Researcher: The target is an Oxalicibacterium protein containing a transcription elongation factor GreA/GreB C-terminal domain.

Target sequence: MKNQRYLAQHDAATLYQLAEQRLRLDGADIDAAEQLSDIVATANRLQPTTRRKNTVALYASVSYASMLSGQAACITLVPPHEADGAAGKVSVLTPIGLALIGRCCDTTVDVHLPSGRIEKIRILEVRNDANLCRDSMA

Starting nanobody, with each chain numbered sequentially: QVQLQESGGGLVQAGGSLRLSCAGSGRTSSILFSAWFRQAPGKEREFVSSIYMPRGTTVYRDSVKGRFTIARDNAANAVYLQMNSLKPEDTAVYYCAAPFYYGEFPYWGQGTQVTVSS

Computed backbone of the complex, before any changes:
């Protein structure tokens, strides 16, 4: 599989701690937390001097579109406790969040839906700086 | 709010071309995506093509890739769908659409009929 993930060391540590905490709480998102733990365990680490501005990190704004349904969105990827659908802040522990984390801009990725169906999306833009794109809050 | 208006539909022979236009008015500066959908009689509405406005990046349904081209004209506040090598199965009402918020397409035009004869 060529759909590798890339995480800065700091982000990987944060995501690992998030997954471990959710696993210990035995909450409704245990399956998502296990998936996140596997993602962190297998992701390539970015070199300390190398940044990939085009890979999805926590707090990135990501624009994507489905290659089949045409569904399209601009979201900000956040920890679960910061999720806010009205503000476009989507938890990393959702199916779309798990599909996006660590992935590169201009790639096609699979979203594994709870129904068992797989949606294919294309990542159209990733913004990792402190200036979020207009998540259409205007 | 946003208002969308399609034009350019019509009757054309197979192998021919048409160019659809989608003119937007209202608060169009917040539109991140513009898309074309189509609906043939008795069928569900289906995605045709979309453009991500900030970068101009396009997505196409497989059955139209290489034949249809979506493009934007920011000065005219319009989006176009150039349809070449038309086939009878492209016959449908074509709608332009734009999402307002995260993930939804609340703005739709009235539709323009495209009919491709053998």
């Amino acid at each position: 599989m060529k759909n590798q993930r890339y995480l800065a060391q700091h982000d990987a540590a944060t995501l690992y701690q998030l997954a471990e905490q959710r696993l210990r709480l035995d909450g409704a998102d245990i399956d998502a937390a296990e998936q996140l733990s596997d993602i962190v365990a297998t992701a390539n680490r970015l070199q300390p001097t190398t940044r990939r501005k085009n890979t999805v990190a926590l707090y990135a704004s990501v624009s994507y579109a489905s290659m089949l349904s045409g569904q399209a969105a601009c979201i900000t990827l956040v920890p679960p406790h910061e999720a806010d659908g009205a503000a476009g802040k989507v938890s990393v522990l959702t199916p779309i969040g798990l599909a996006l984390i660590g992935r590169c801009c201009d790639t096609t990725v699979d979203v594994h839906l709870p129904s068992g169906r797989i949606e294919k999306i294309r990542i159209l833009e990733v913004r990792n700086d402190a200036n979020l794109c207009r998540d259409s809050m205007a | 709010q946003v208002q969308l208006q399609e034009s350019g539909g019509g009757l054309v022979q197979a192998g021919g071309s048409l160019r659809l236009s989608c003119a937007g008015s209202g608060r169009t500066s917040s539109i991140l995506f513009s898309a074309w959908f189509r609906q043939a009689p008795g069928k569900e509405r289906e995605f045709v093509s979309s453009i991500y406005m900030p970068r101009g990046t396009t997505v196409y349904r497989d059955s139209v890739k290489g034949r249809f081209t979506i493009a934007r004209d920011n000065a005219a506040n319009a989006v176009y769908l150039q349809m070449n090598s038309l086939k009878p199965e492209d016959t449908a009402v074509y709608y332009c659409a734009a999402p307002f918020y995260y993930g939804e397409f609340p703005y739709w035009g009235q539709g323009t009929q495209v009919t491709v004869s053998s």

Modeller: All structures and binding outcomes here are computer predictions, not measurements.

Researcher: What do Tyr101Lys and Phe105Tyr do in the binder's CDR3?

Modeller: The modelled interface improves, and this variant becomes the working design. Like the phenylalanine, Tyr105 rests against target Gly70, but its hydroxyl adds a hydrogen bond to that residue's backbone. Lys101 grazes target Ala72, whereas Tyr101 had no stable contact, and binder Tyr102 gains packing with target Cys74. The new bond plausibly helps, though neither substitution is isolated.

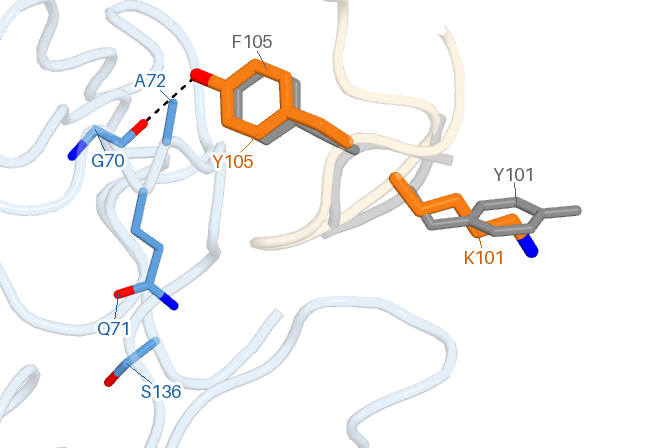
Tyr101Lys and Phe105Tyr, with old side chains gray, new ones orange, and target Gly70, Gln71 and Ala72 blue. These views use one predicted model apiece and draw its polar contacts as dashes; the discussion ignores those that don't recur across predictions.

Researcher: What about Phe33Ile in CDR1 with Tyr52Asn in CDR2?

Modeller: That variant is expected to be a far weaker binder. Phe33 lay against target Tyr64, Ala72, Ala73 and Leu124, while Tyr52 touched target Leu124 and hydrogen-bonded to Ser63 and Glu125. No reliable binding arrangement emerges, perhaps because the smaller side chains cannot cover the surface those rings did.

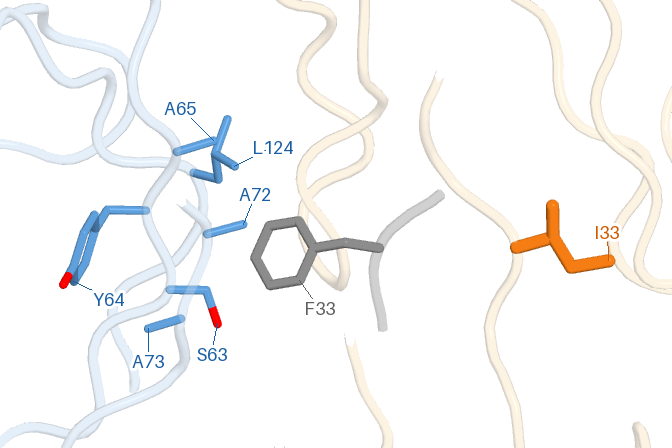
Phe33Ile overlaid on the earlier pose, near target Tyr64, Ala72, Ala73 and Leu124.

Researcher: And Thr58Trp with Lys101Met?

Modeller: The calculation disfavors the pair. Binder position 58 keeps its backbone hydrogen bond to target Arg122. Where Lys101 only skimmed the target, Met101 bonds backbone to backbone with target Cys74 and touches Cys133. Binder Leu32 gains target Cys74, while binder Phe47 loses target Met67. Given the gains, the contacts do not readily explain the result.

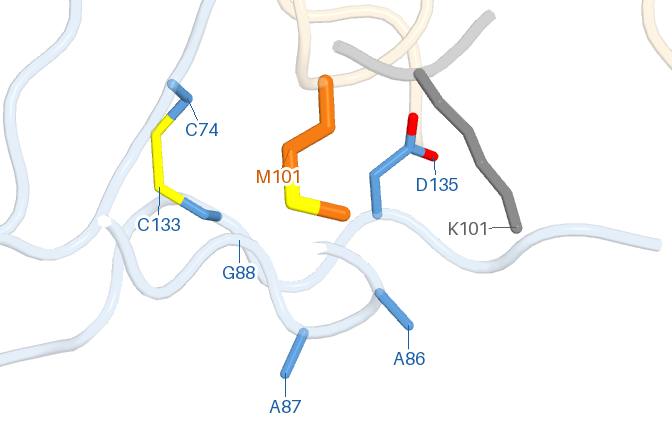
Lys101Met beside target Cys74 and Cys133.

Researcher: How do Ser50Phe and Tyr52Trp fare in CDR2?

Modeller: They are predicted to impair binding. Phe50 packs against target Ala65 and Leu124, where serine hardly reached Ala65. Trp52 still covers target Leu124 and Glu125 but lacks the tyrosine's hydrogen bonds. Binder Phe33 also loses target Tyr64 and Ala73, and binder Thr58 its bond to target Arg122, suggesting that the added bulk disturbs its neighbors.

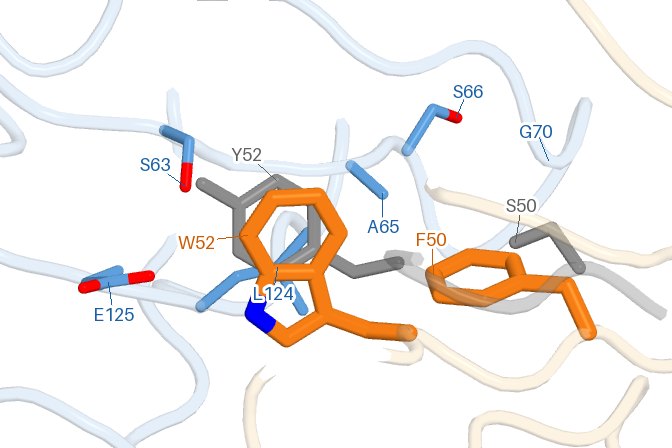
Ser50Phe and Tyr52Trp with target Ser63, Ala65, Leu124 and Glu125.

Researcher: What happens with Tyr52His and Thr57Gly?

Modeller: The modelled interface deteriorates. Histidine stays against target Leu124 and Glu125, but the hydrogen bonds to target Ser63 and Glu125 disappear, possibly because it is too short. Gly57 gives up most of threonine's contact with target Leu124. Nearby, target Cys74 exchanges binder Tyr102 for Leu32 as a partner.

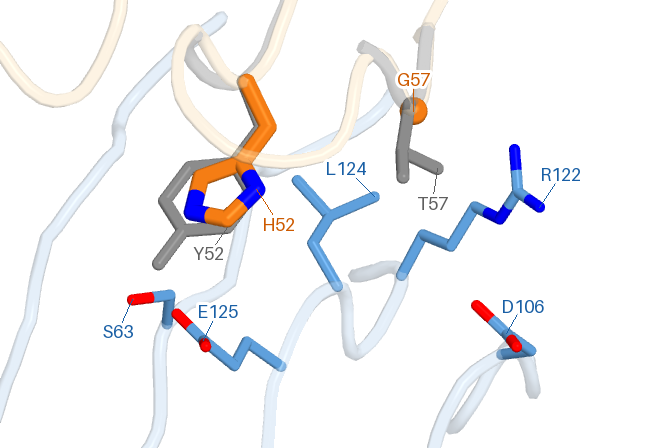
Tyr52His and Thr57Gly near target Ser63, Leu124 and Glu125.

Researcher: And Tyr52Arg with Pro54Leu?

Modeller: By the model, this variant is much less likely to bind. It cannot be placed with confidence, so its contacts are unknown. Pro54 only brushed target Glu125. Arginine might seem to suit that acidic residue, but it probably cannot reproduce tyrosine's flat ring and well-placed hydroxyl, and losing proline may loosen the loop.

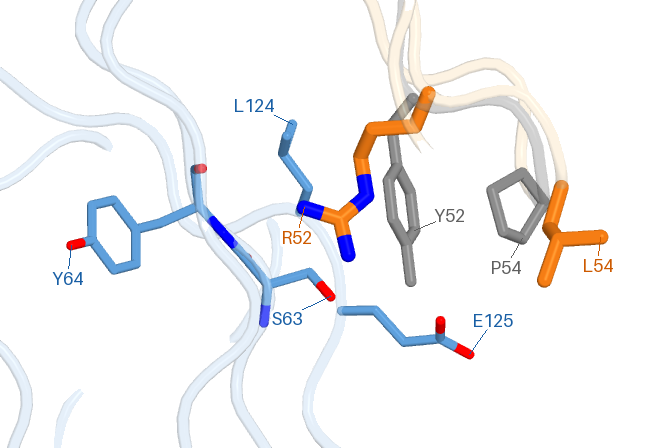
Tyr52Arg and Pro54Leu overlaid on the earlier pose, beside target Ser63, Leu124 and Glu125.

Researcher: What of Tyr52Leu with Tyr105His?

Modeller: They are strongly disfavored by the calculation, and no dependable complex is found. The substitutions remove the hydroxyls that bonded to target Ser63 and Glu125 from CDR2 and to the target Gly70 backbone from CDR3. Separate parts of the interface may therefore suffer at once.

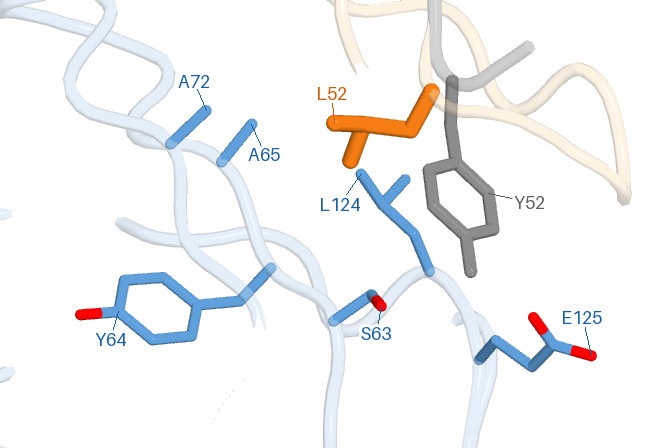
Tyr52Leu overlaid on the earlier pose, with target Ser63, Leu124 and Glu125.

Researcher: How about Thr57Val and Gly103Pro?

Modeller: The modelled interface deteriorates sharply. Valine preserves threonine's packing against target Leu124. Gly103, however, made a backbone hydrogen bond with target Ala72, and Pro103 holds no lasting contact. Binder Tyr102 also leaves target Cys74, Ala87 and Gly88 for Ile75. Proline lacks an amide hydrogen and restricts the backbone, so a distorted CDR3 is a reasonable inference.

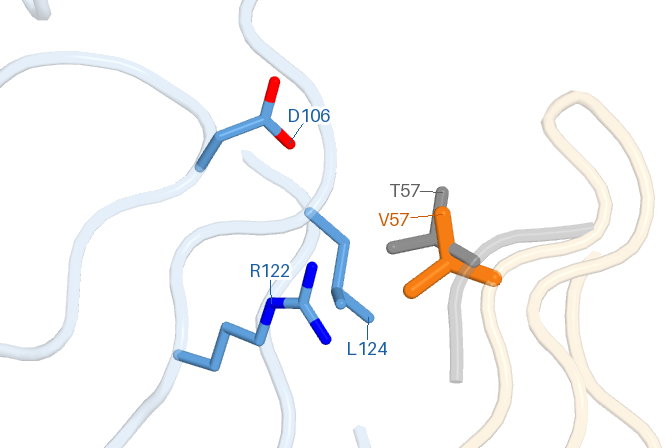
Thr57Val near target Asp106, Arg122 and Leu124.

Researcher: What follows from Phe33Val with Thr57Leu?

Modeller: A much weaker binder is expected, with no trustworthy placement on the target. Both original residues touched target Leu124, and Phe33 also spanned target Tyr64, Ala72 and Ala73. Valine is hydrophobic but may be too small for that patch, although the leucine could share the responsibility.

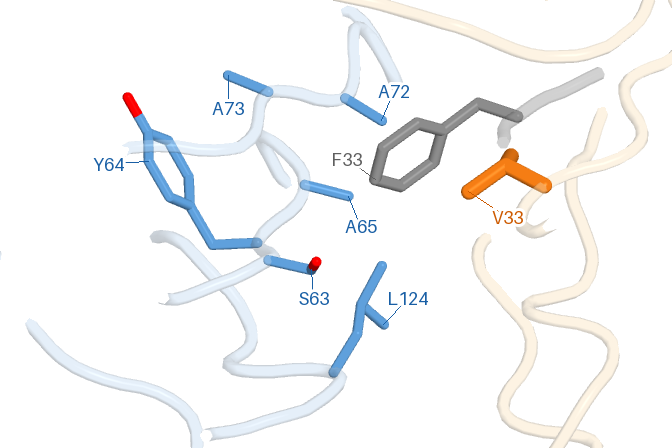
Phe33Val with target Tyr64, Ala72, Ala73 and Leu124.

Researcher: And Ser50Val in CDR2 with Phe100Glu in CDR3?

Modeller: This pair is predicted to improve binding, and both join the working design. Valine, like serine, only grazes target Ala65, and neither residue at binder position 100 makes a persistent contact. Binder Thr58 even loses its backbone bond to target Arg122. The contacts leave this gain unexplained.

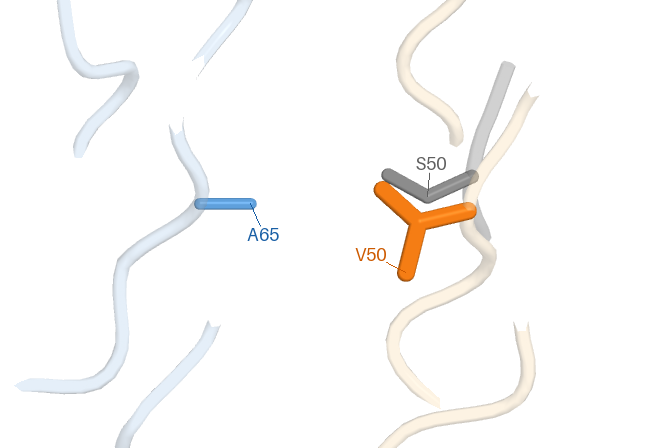
Ser50Val beside target Ala65.

Researcher: What do Leu32Asn and Tyr52Met do?

Modeller: They make binding far less likely, by the model, which settles on no clear arrangement. In the working design, CDR1's Leu32 lies against target Asp135, and asparagine offers less nonpolar surface for packing. Methionine has neither tyrosine's ring nor its hydroxyl for target Ser63 and Glu125. Either loss could matter.

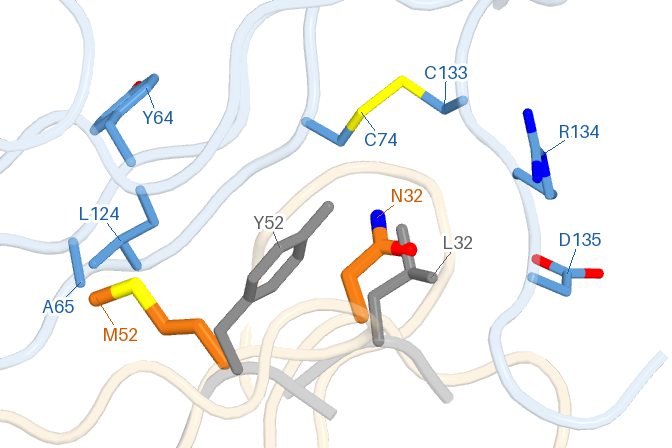
Leu32Asn and Tyr52Met overlaid on the earlier pose, near target Cys74, Leu124 and Asp135.

Researcher: How does Phe33Trp with Pro54Lys compare?

Modeller: The calculation heavily disfavors it and yields no reliable complex. Phe33 sat against target Ala72 and Ala73, while Pro54 lightly touched target Glu125 and Arg134. Tryptophan may be too large for that space, and lysine would bring its positive charge near the arginine as well as the glutamate.

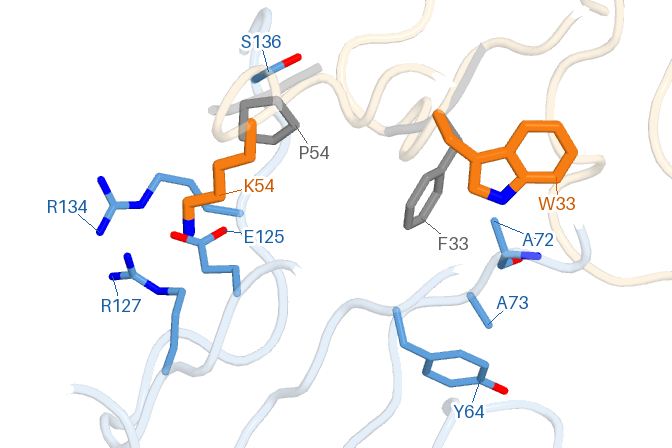
Phe33Trp and Pro54Lys overlaid on the earlier pose, with target Ala72, Ala73, Glu125 and Arg134.

Researcher: And Ser29Gly with Val59Ile?

Modeller: Predicted binding is essentially unchanged, so neither is carried forward. In CDR1, Gly29 just reaches target Arg134, where serine had no regular partner. In CDR2, Ile59 keeps valine's contacts with target Met67 and Arg122 and adds Ala65, but binder Phe47 loses target Met67. These shifts may cancel out.

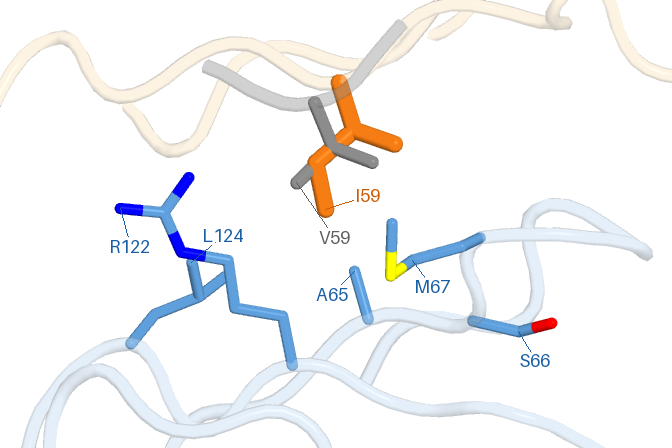
Val59Ile among target Ala65, Met67 and Arg122.

Researcher: What about Phe33Ile with Tyr102Ile?

Modeller: They are predicted to impair binding severely, and the variant's position on the target is uncertain. Phe33 covered target Ala72 and Ala73, and Tyr102 covered target Cys74, Ala87 and Gly88. Such small residues leave shallow surfaces that a flat ring probably fits better than branched isoleucine.

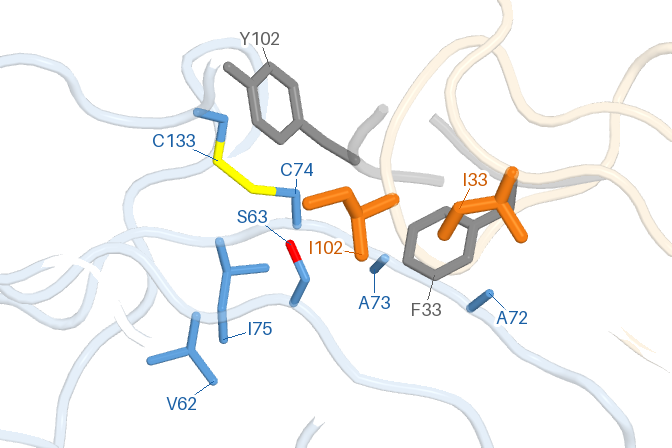
Phe33Ile and Tyr102Ile overlaid on the earlier pose, near target Ala72, Ala73 and Cys74.

Researcher: What comes of Thr58Ala with Pro106Asp?

Modeller: The calculation favors this variant, which becomes the working design. Neither binder position, 58 in CDR2 or 106 in CDR3, has a steady partner on the target before or after, and binder Thr57 loses its packing with target Leu124. An effect on loop shape or charge is possible, but the contacts supply no reason.

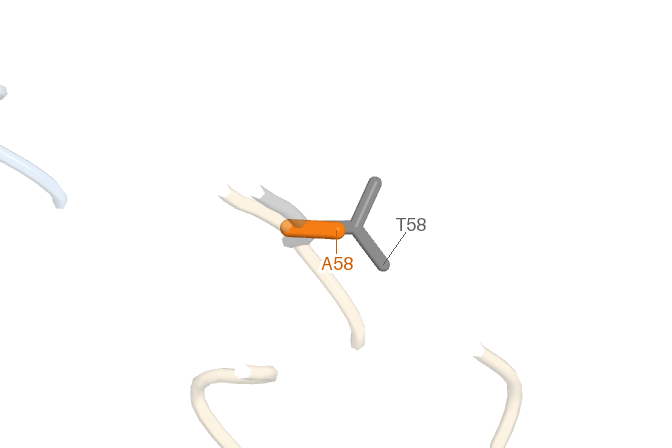
Thr58Ala, with no target residue close enough to be drawn.

Researcher: And Phe33Val with Glu104Gly?

Modeller: That is expected to be a far weaker binder, and no convincing complex emerges. It gives up the ring that lay against target Tyr64, Ala72 and Ala73. Binder Glu104 had no consistent contact, so lost packing is the simpler explanation, though glycine could also make CDR3 too flexible.

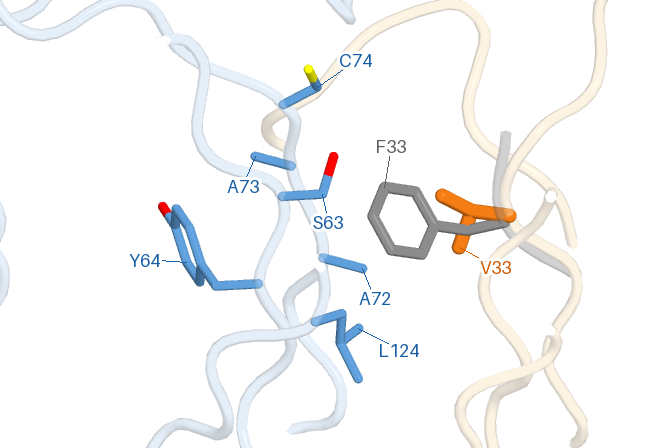
Phe33Val overlaid on the earlier pose, beside target Tyr64, Ala72 and Ala73.

Researcher: How do Tyr52Phe and Gly103Asp fare?

Modeller: The modelled interface deteriorates greatly. Phe52 packs against target Ser63, Ala72 and Leu124, but without a hydroxyl it loses the bonds to target Ser63 and Glu125. Asp103 presses on target Ala73, where glycine only skimmed that strand. Binder Thr57 and Val59 gain target Leu124, and binder Tyr102 gains a backbone bond with target Cys74. Against this, binder Arg55 loses its salt bridge to target Asp106, and binder Phe33 and Phe47 lose some packing. The new contacts apparently cannot replace the polar ones around CDR2, though either substitution could be responsible.

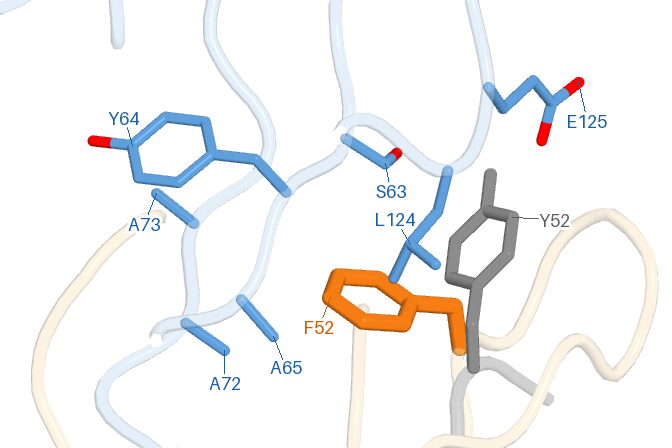
Tyr52Phe with target Ser63, Ala72, Leu124 and Glu125.

Researcher: Which design comes out best overall?

Modeller: The one carrying Ser50Val, Thr58Ala, Phe100Glu, Tyr101Lys, Phe105Tyr and Pro106Asp. It is expected to be a much stronger binder than the starting nanobody, and its interface is modelled with confidence.

Final sequence: QVQLQESGGGLVQAGGSLRLSCAGSGRTSSILFSAWFRQAPGKEREFVSVIYMPRGTAVYRDSVKGRFTIARDNAANAVYLQMNSLKPEDTAVYYCAAPEKYGEYDYWGQGTQVTVSS

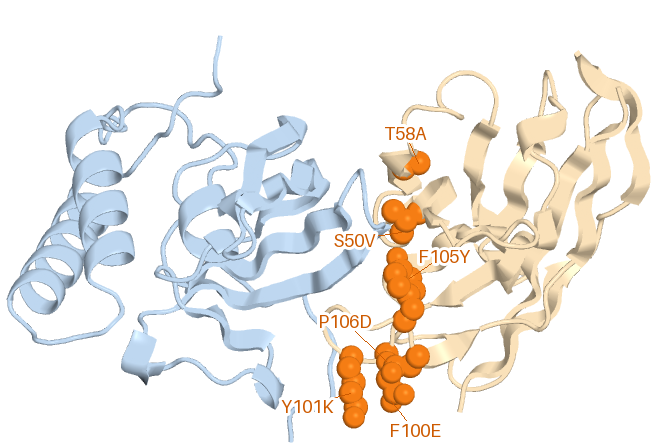
The whole final complex, with the target pale blue, the binder pale orange and side chains that differ from the start as orange spheres.

Researcher: So what does this target want from a binder?

Modeller: The predictions favor aromatic rings laid over its strands and neighboring small residues. Binder Phe33 covers target Tyr64, Ala72 and Ala73. Tyrosine suits the places where a ring can also hydrogen-bond: binder position 52 with target Ser63 and Glu125, position 102 with the target Ala87 backbone, and position 105 with the target Gly70 backbone. Binder Arg55 supplies a positive charge for target Asp106 and bonds to the target Leu124 backbone. Around these sit hydrophobic binder residues, with Leu32 against target Cys74, and Phe47 of the framework and Val59 against target Met67.

The predictions disfavor every variant that replaces binder Phe33 or Tyr52, even with another aromatic, and those that put proline or aspartate at binder Gly103. Because substitutions came in pairs, these are patterns and not isolated effects. The favored route is to keep those residues, avoid adding bulk beside them, offer a hydroxyl to exposed target backbone, and explore loop positions that make little direct contact.